Biochemist: This site poses an awkward chemical problem: a largely helical surface where acidic and basic side chains lie among leucines. How does a binder satisfy the charges while covering the greasy parts? The target is a putative acyl carrier protein from Streptomyces, and the binder is a nanobody, both numbered sequentially along the chain.

Target: MSTFTLDDLRTMLREGAGVDDSVDLDVPILDTPFSSLGYDSLAMLEIAARIEQQLGVHVPDELVERLTTPRAVLEYVGRHLAEVA

Starting nanobody: QVQLQESGGGLVQAGGSLRLSCAASGSNVSSFVMDWDRQAPGKQRELVATIYTTGITFYADSVKGRFTISRDNAKNTVYLQMNSLKPEDTAVYYCNAARVGETGYSAEYWGQGTQVTVSS

Modelled complex:
């Protein structure tokens, strides 16, 4: 069963954009805005590209700004994983 | 526990419009990814439209431009406005609510469905 979890996203954040020294991604972050975790627009575009590369889920650039929390990303990706051919 | 009740289905002539409602109780619709799905006799259930907790919407290609999903948090209700209806839109339409947690989708609730019949 293809699922995309918060731990999967944590891995992408660490490997793709990195982690601010002052931020702990291992605490409850599901509803914490990415901006509060130290990720700007460019970082989120890189994460969206990684999602497409690794999972086949397209995230239009114009929607990236609206996926402001890990929960929003998990919702979008999880729904679209069921639709990937 | 979340309960969903669809309403607004019926018989309509091709080219007409209907508005489906999905009234929720037990929790706020704003906390869920909300879908409308449909199933015609002898066919697989198919996703029609989604509204995410963020307000982002998604539509199946077959309904883009004709159907609109929306949410009224004050009434705890999700709607599907269906315009320019075609006979191939005939189906039972189901409302679905899904909760997302750290391990992905953690809960899913379905309504009983409402029949939409589009006559030519």
């Amino acid at each position: 069963m293809s699922t995309f979890t918060l731990d999967d996203l944590r891995t992408m954040l660490r490997e793709g954009a990195g982690v601010d020294d002052s931020v702990d991604l291992d605490v409850p972050i599901l509803d914490t805005p990415f901006s509060s975790l130290g990720y700007d627009s460019l970082a989120m575009l890189e994460i969206a590209a990684r999602i497409e590369q690794q999972l086949g889920v397209h995230v239009p650039d114009e929607l990236v700004e609206r996926l402001t929390t890990p929960r929003a990303v998990l919702e979008y990706v999880g729904r679209h994983l069921a639709e990937v051919a | 526990q979340v309960q969903l009740q669809e309403s607004g289905g019926g018989l309509v002539q091709a080219g007409g419009s209907l508005r489906l409602s999905c009234a929720a109780s037990g929790s706020n619709v704003s906390s869920f990814v909300m879908d409308w799905d449909r199933q015609a006799p002898g066919k697989q259930r198919e996703l029609v439209a989604t509204i995410y907790t963020t307000g982002i919407t998604f539509y199946a290609d077959s309904v883009k431009g004709r159907f609109t999903i929306s949410r009224d948090n004050a009434k705890n209700t999700v709607y599907l406005q269906m315009n320019s209806l075609k006979p191939e839109d005939t189906a039972v339409y189901y409302c679905n609510a899904a909760r997302v947690g750290e391990t992905g989708y953690s809960a899913e609730y379905w309504g009983q469905g409402t029949q939409v019949t589009v006559s030519s």

Structural biologist: All the structures and binding changes here are computed, not measured. At the start, the binder's Thr53 hydrogen-bonds to the target's Glu75, its Asp35 forms a salt bridge with Arg79, and its Glu102 pairs backbone to backbone with Leu6. Each variant is compared with the working design, the best so far.

Biochemist: Take Y52L, in CDR2. The binder's Tyr52 lies against the target's Glu75, Tyr76 and Arg79 and hydrogen-bonds to His80. What is your verdict?

Structural biologist: Favourable; predicted binding goes up, and this becomes the working design. Leu52 keeps only the Glu75 contact, but the binder's Phe58 now reaches Tyr76 and its Tyr105 reaches Ala82. A smaller side chain may let its neighbours settle better.

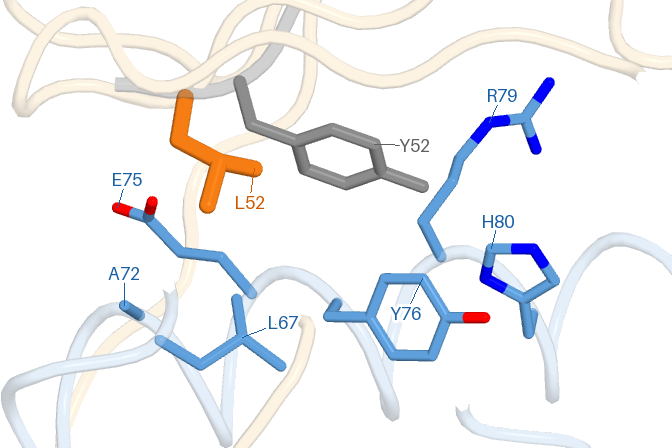
Y52L near the target's Glu75, Tyr76, Arg79 and His80, with the old side chain gray, the new one orange and target residues blue. Only one of the repeated predictions is pictured each time, with dashes for its possible hydrogen bonds; the text goes by what most predictions agree on, which may be fewer bonds.

Biochemist: Should L52V with T53S go into affinity maturation? Both original residues rest on the target's Glu75, and Thr53 hydrogen-bonds to it through backbone and side chain.

Structural biologist: No; the pair seems to undermine predicted binding. Val52 still touches Glu75, while Ser53 keeps one hydrogen bond but loses the backbone bond and the packing. Either trim could be responsible.

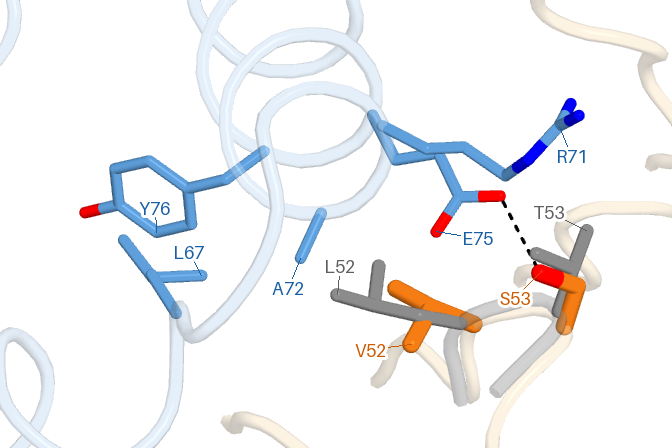
L52V and T53S beside the target's Ala72, Glu75 and Tyr76.

Biochemist: The binder's Val33, in CDR1, also sits against Glu75. What does V33G with T53G do to affinity?

Structural biologist: Lowers it, in the model. Gly33 makes a backbone hydrogen bond to the target's Arg79, but Gly53 only grazes Glu75, and the binder's Asp37 loses its salt bridge to Arg79. Removing both side chains probably leaves the glutamate poorly held.

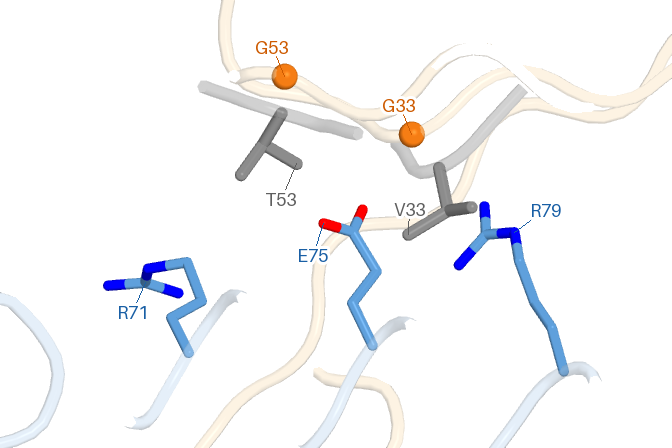
V33G and T53G with the target's Arg71, Glu75 and Arg79.

Biochemist: In CDR3, Gly104 brushes the target's Thr3, Phe4 and Thr5. Should I prioritize G104P?

Structural biologist: No, deprioritize it; predicted binding falls. Proline makes the same faint contacts, and the neighbouring Tyr105 leaves the target's Ala82. The loop may need a backbone shape that glycine allows.

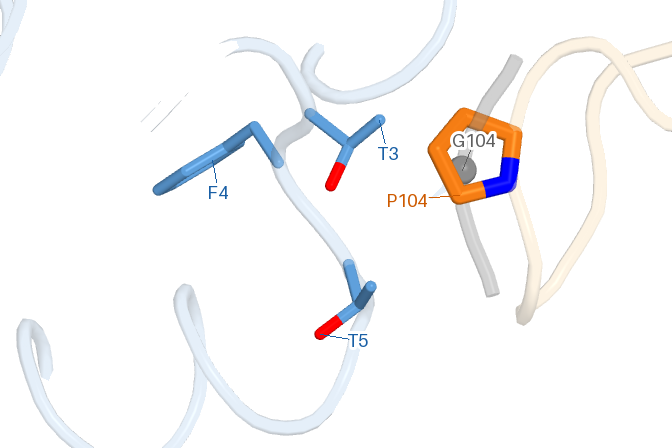
G104P beside the target's Thr3, Phe4 and Thr5.

Biochemist: How do you judge I56R, F58N and N96M together? In CDR2, Ile56 contacts the target's Arg66, and Phe58 its Tyr76 and His80. Asn96, in CDR3, has no lasting partner.

Structural biologist: Very unfavourable; predicted binding drops sharply. The model cannot place this variant reliably, so there are no new contacts to read. Putting arginine beside Arg66 and removing an aromatic ring are both plausible costs.

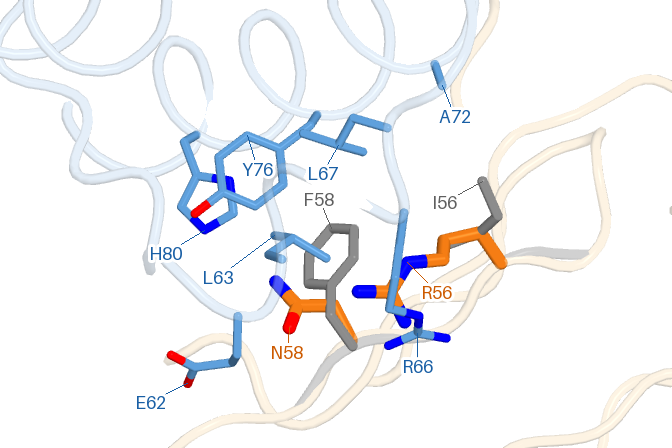
I56R and F58N, overlaid on the working design's pose, near the target's Arg66, Tyr76 and His80.

Biochemist: Would you take F58Y, G101T and T103S into maturation? Phe58 lies on Tyr76 and His80, while in CDR3 Gly101 skims the target's Leu74, and Thr103 its Thr3 and Thr5.

Structural biologist: They are optional; predicted binding seems unaffected, so the working design stays. Tyr58 keeps the ring's contacts and adds Leu63, while Thr101 and Ser103 remain peripheral. The binder's Leu47 loses Arg79, so small changes may cancel.

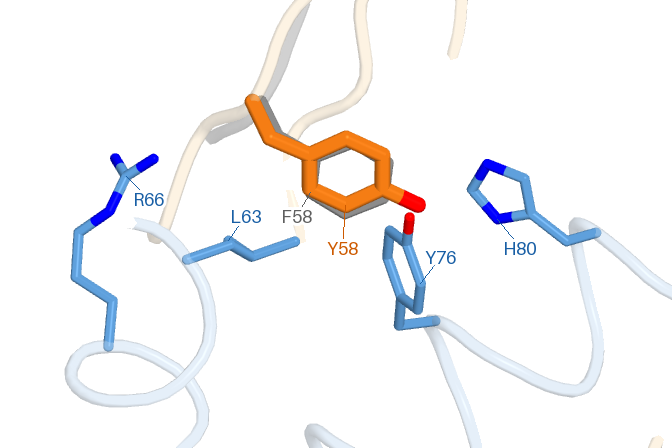
F58Y with the target's Leu63, Tyr76 and His80.

Biochemist: Neither Ala98 nor Arg99 in CDR3 holds on to the target. What do A98L and R99L do to affinity?

Structural biologist: They raise it, by prediction, and both are carried forward. Leu98 lies against the target's Arg79, whose hydrocarbon stem suits a nonpolar partner. Leu99 finds no steady contact, though losing a positive charge could matter too.

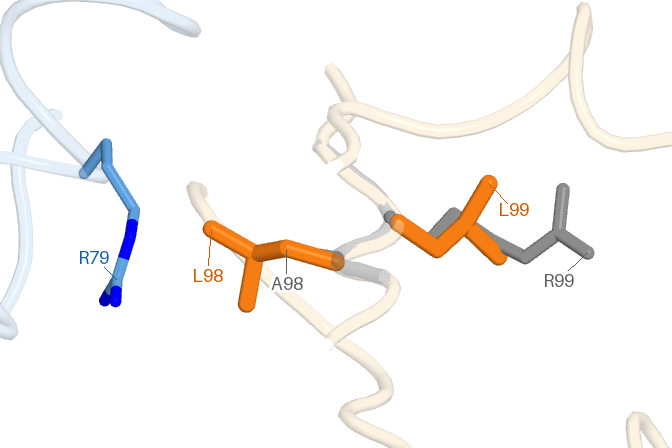
A98L and R99L with the target's Arg79.

Biochemist: Is V33Y with G104Y a priority? Val33 rests on the target's Glu75, and Gly104 lightly touches its Phe4 and Thr5.

Structural biologist: No; predicted binding falls steeply, and no dependable binding orientation emerges. Either ring might crowd a place that held a small residue.

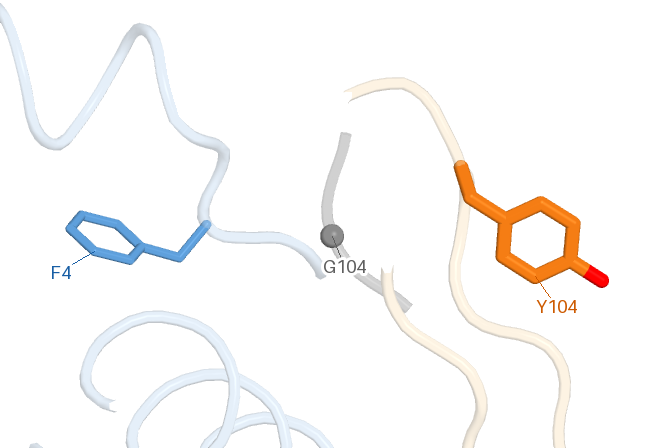
G104Y, overlaid on the working design's pose, beside the target's Phe4.

Biochemist: What is the verdict on L52V alone, with Leu52 sitting against the target's Glu75?

Structural biologist: Unfavourable; computed binding goes down. Valine still touches Glu75, so the contacts don't explain it. Its shorter shape, branched close to the backbone, may fill the space less well.

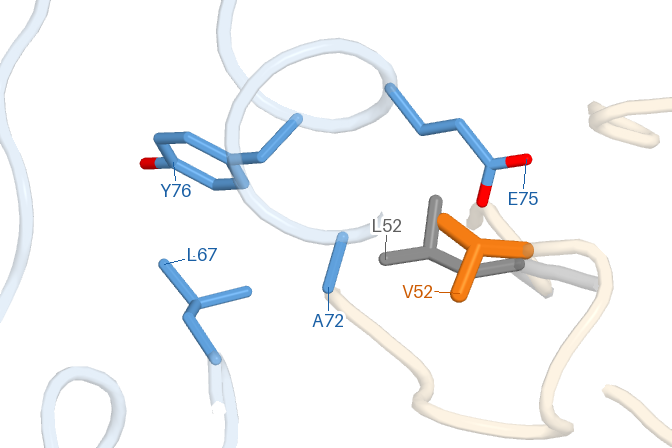
L52V among the target's Leu67, Ala72, Glu75 and Tyr76.

Biochemist: And should L52K, replacing that same leucine on Glu75, go into maturation?

Structural biologist: No; it seems to undermine predicted binding badly, leaving no trustworthy model of the complex. A nearby glutamate doesn't guarantee a useful salt bridge, and lysine may pay to bury its charge near the target's Leu67 and Ala72.

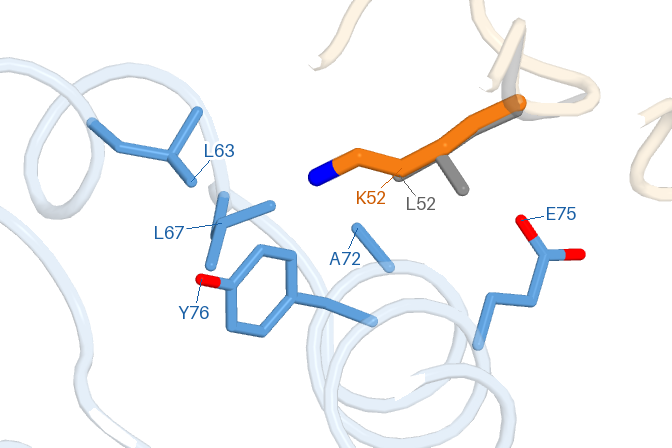
L52K, overlaid on the working design's pose, near the target's Leu67, Ala72 and Glu75.

Biochemist: In CDR3, Gly101 skims the target's Leu74, and Tyr105 now only skims Ala82. How do G101T and Y105P affect affinity?

Structural biologist: They raise the predicted affinity and join the working design. Pro105 sits on the target's Gly78, the binder's Thr103 gains a backbone hydrogen bond to Thr3, and Phe58 reaches Leu63. Thr101 stays marginal. Proline may steady the loop against the helix where glycine leaves room, though its effect isn't isolated.

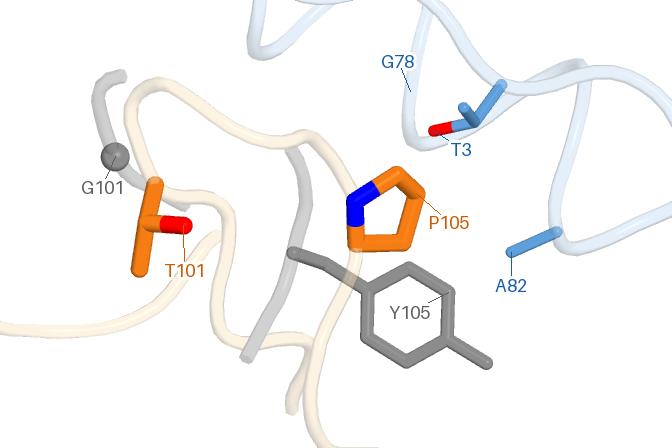
G101T and Y105P with the target's Thr3, Gly78 and Ala82.

Biochemist: Should I prioritize L52F with G104I? Leu52 now contacts the target's Ala72 and Glu75, and Gly104 brushes its Thr3 and Phe4.

Structural biologist: No; predicted binding falls a long way, and the binder's placement becomes uncertain. Both edits add bulk, and either might disrupt the fit.

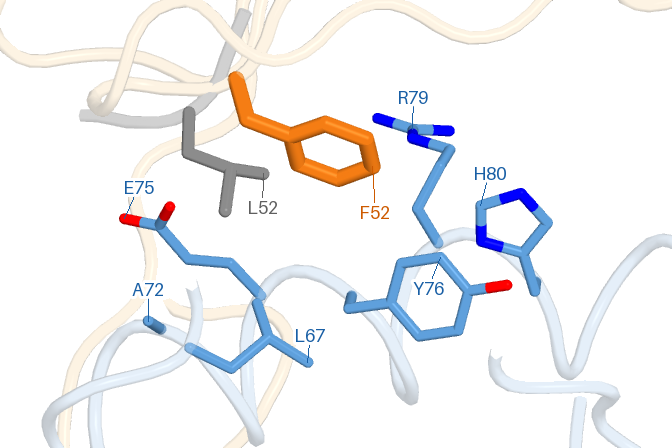
L52F near the target's Ala72, Glu75 and Tyr76.

Biochemist: What about T103Y with E108Q, both in CDR3? Thr103 has that backbone bond to the target's Thr3, and Glu108 grazes Arg79.

Structural biologist: Favourable; modelled binding goes up, and both are kept. Tyr103 only brushes Thr3 and Thr5 here, and Gln108 brushes Arg79 and Ala82. The binder's Asp37 is no longer close to the target's Glu83, which may ease repulsion, but the contacts offer no clear explanation.

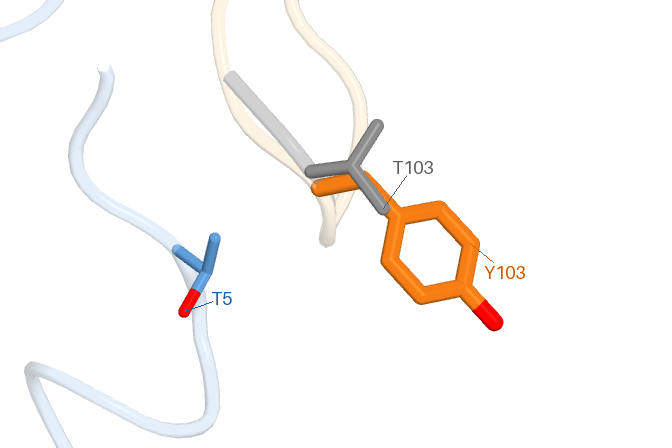
T103Y beside the target's Thr5.

Biochemist: Val33 now lies against both Glu75 and Arg79 of the target. Does V33R belong in the maturation round?

Structural biologist: No; it seems to weaken predicted binding. Arg33 hydrogen-bonds to the backbone of Glu75 but brings its positive charge close to Arg79. The binder's Asp35, Leu52 and Phe58 also lose packing, which suggests crowding as well as repulsion.

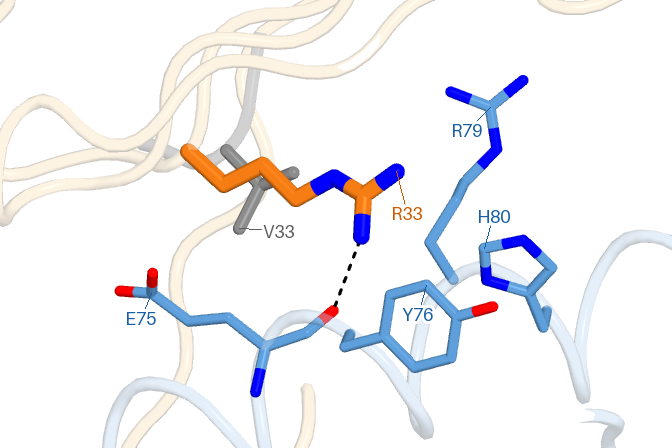
V33R near the target's Glu75 and Arg79.

Biochemist: What do F32Y, T54D and I56T do to affinity? Phe32 in CDR1 and Thr54 in CDR2 have no regular partners, while Ile56 touches the target's Arg66 and Leu67.

Structural biologist: They raise it in the prediction, and all three go forward. Tyr32 makes no steady contact, Asp54 grazes Ala72, and Thr56 keeps Arg66 but lets go of Leu67. A more polar, acidic CDR2 may suit the arginine nearby, though no new salt bridge appears and the credit can't be divided.

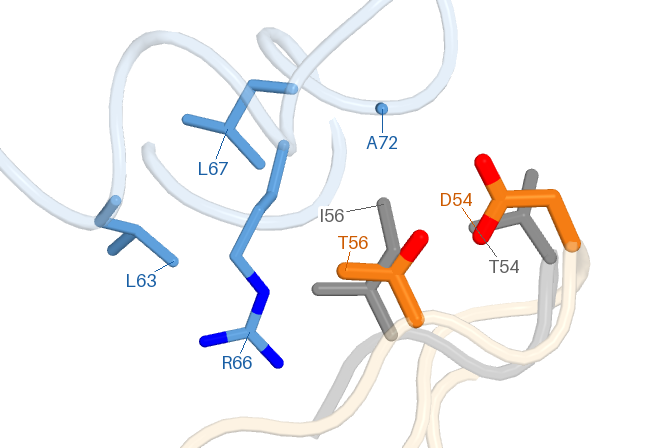
T54D and I56T with the target's Arg66, Leu67 and Ala72.

Biochemist: Would you prioritize L52F with T57S? Leu52 rests on the target's Ala72 and Glu75, and Thr57's backbone hydrogen-bonds to Arg66.

Structural biologist: No; predicted binding falls heavily. Ser57 keeps the backbone bond, and Phe52 contacts Leu67, Glu75 and Tyr76, while the binder's Phe58 picks up Pro60. The new ring may push CDR2 out of position, which would fit leucine beating tyrosine there, but serine could contribute.

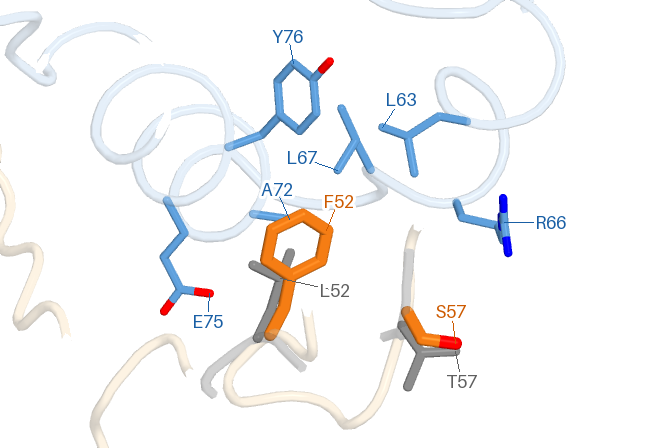
L52F and T57S with the target's Arg66, Leu67, Glu75 and Tyr76.

Biochemist: Your verdict on T53G with G104I? Thr53 packs and hydrogen-bonds against the target's Glu75, and Gly104 skims its Thr3 and Phe4.

Structural biologist: Strongly unfavourable; predicted binding goes far down, with no convincing docked arrangement. Glycine removes the hydroxyl that binds Glu75, and isoleucine may strain CDR3. Each edit has already appeared in another losing pair, so neither can be singled out.

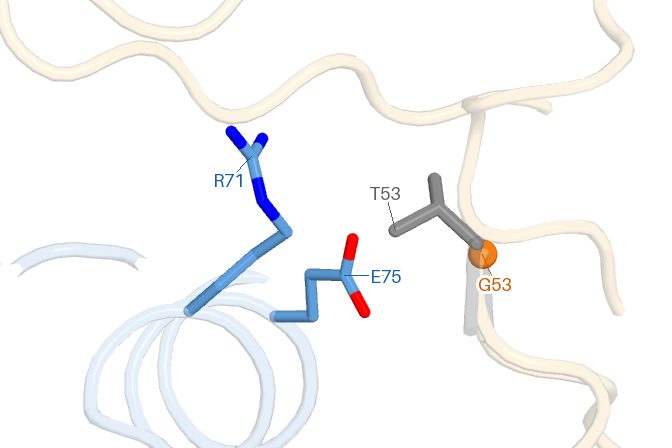
T53G beside the target's Arg71 and Glu75.

Biochemist: Should T57V and F58L go into maturation? Thr57 makes its backbone bond to the target's Arg66, and Phe58 covers Leu63, Leu67 and Tyr76.

Structural biologist: Optional; computed binding seems about the same, and they aren't adopted. Val57 preserves the bond, which needs no particular side chain. Leu58 loses Leu67 but keeps Leu63 and Tyr76, suggesting that nonpolar bulk matters more there than aromaticity.

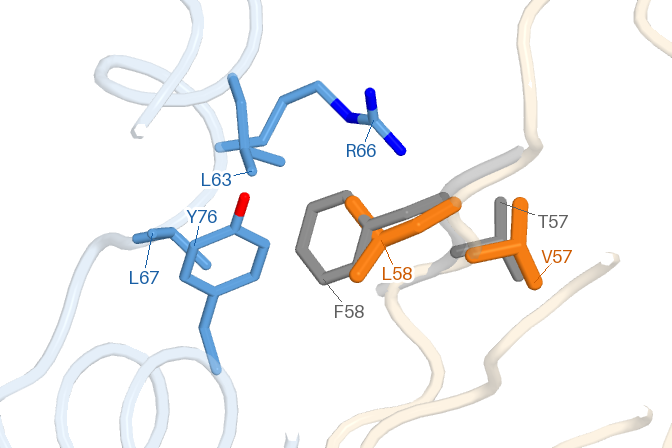
T57V and F58L with the target's Leu63, Arg66, Leu67 and Tyr76.

Biochemist: What do V33H and T56Y do to affinity? Val33 contacts the target's Glu75, and Thr56 its Arg66.

Structural biologist: They lower the predicted affinity greatly. His33 hydrogen-bonds to Glu75 and Tyr56 reaches Leu63. However, the binder's Leu52 loses Ala72, Thr53 loses its packing on Glu75, and Thr57 loses its bond to Arg66. The larger rings seem to gain contacts by unseating their neighbours.

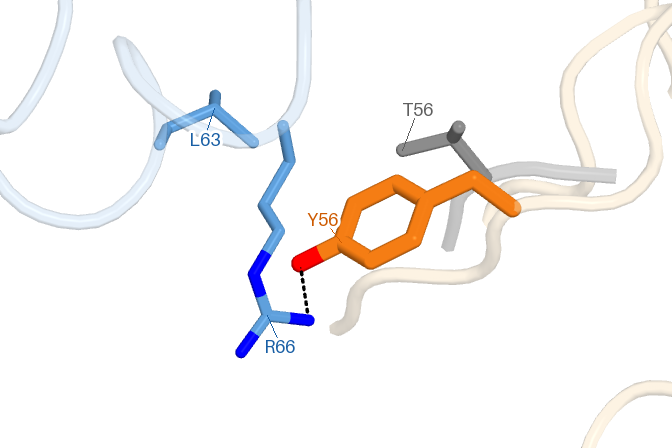
T56Y beside the target's Leu63 and Arg66.

Biochemist: Which design comes out best overall?

Structural biologist: The one carrying F32Y, Y52L, T54D, I56T, A98L, R99L, G101T, T103Y, Y105P and E108Q. It is predicted to bind far better than the starting nanobody, with a confidently modelled interface.

Final nanobody: QVQLQESGGGLVQAGGSLRLSCAASGSNVSSYVMDWDRQAPGKQRELVATILTDGTTFYADSVKGRFTISRDNAKNTVYLQMNSLKPEDTAVYYCNALLVTEYGPSAQYWGQGTQVTVSS

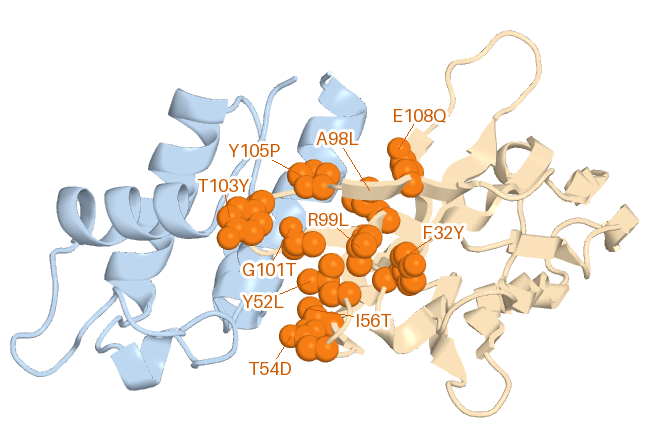
The whole final complex, with the target pale blue, the binder pale orange and side chains that differ from the start as orange spheres.

Biochemist: So what does this target want from a binder?

Structural biologist: The predictions favor a close fit around its Glu75 and Arg79. The binder's Val33, Leu52 and Val100 pack against the glutamate while Thr53 supplies hydrogen bonds. The arginine gets acidic partners in Asp35 and Asp37, and nonpolar cover from Leu47 and Leu98.

Alongside, the target's Leu63, Leu67 and Tyr76 suit a sizeable hydrophobic residue at binder position 58. Arg66 takes a compact Thr56 and a backbone bond from position 57, and the binder's Lys64 pairs with Glu62. In CDR3, Pro105 lies on the target's Gly78, while Glu102 and Tyr103 make backbone hydrogen bonds to Leu6 and Thr3.

The predictions argue against valine, lysine or an aromatic ring in place of Leu52, and against a positive charge at position 33. They also favor keeping Val33, Thr53 and Gly104 and avoiding large residues at 56, although much of that evidence comes from combined edits. An extra hydrogen bond or contact seems to be worth little here if it disturbs the packing around it.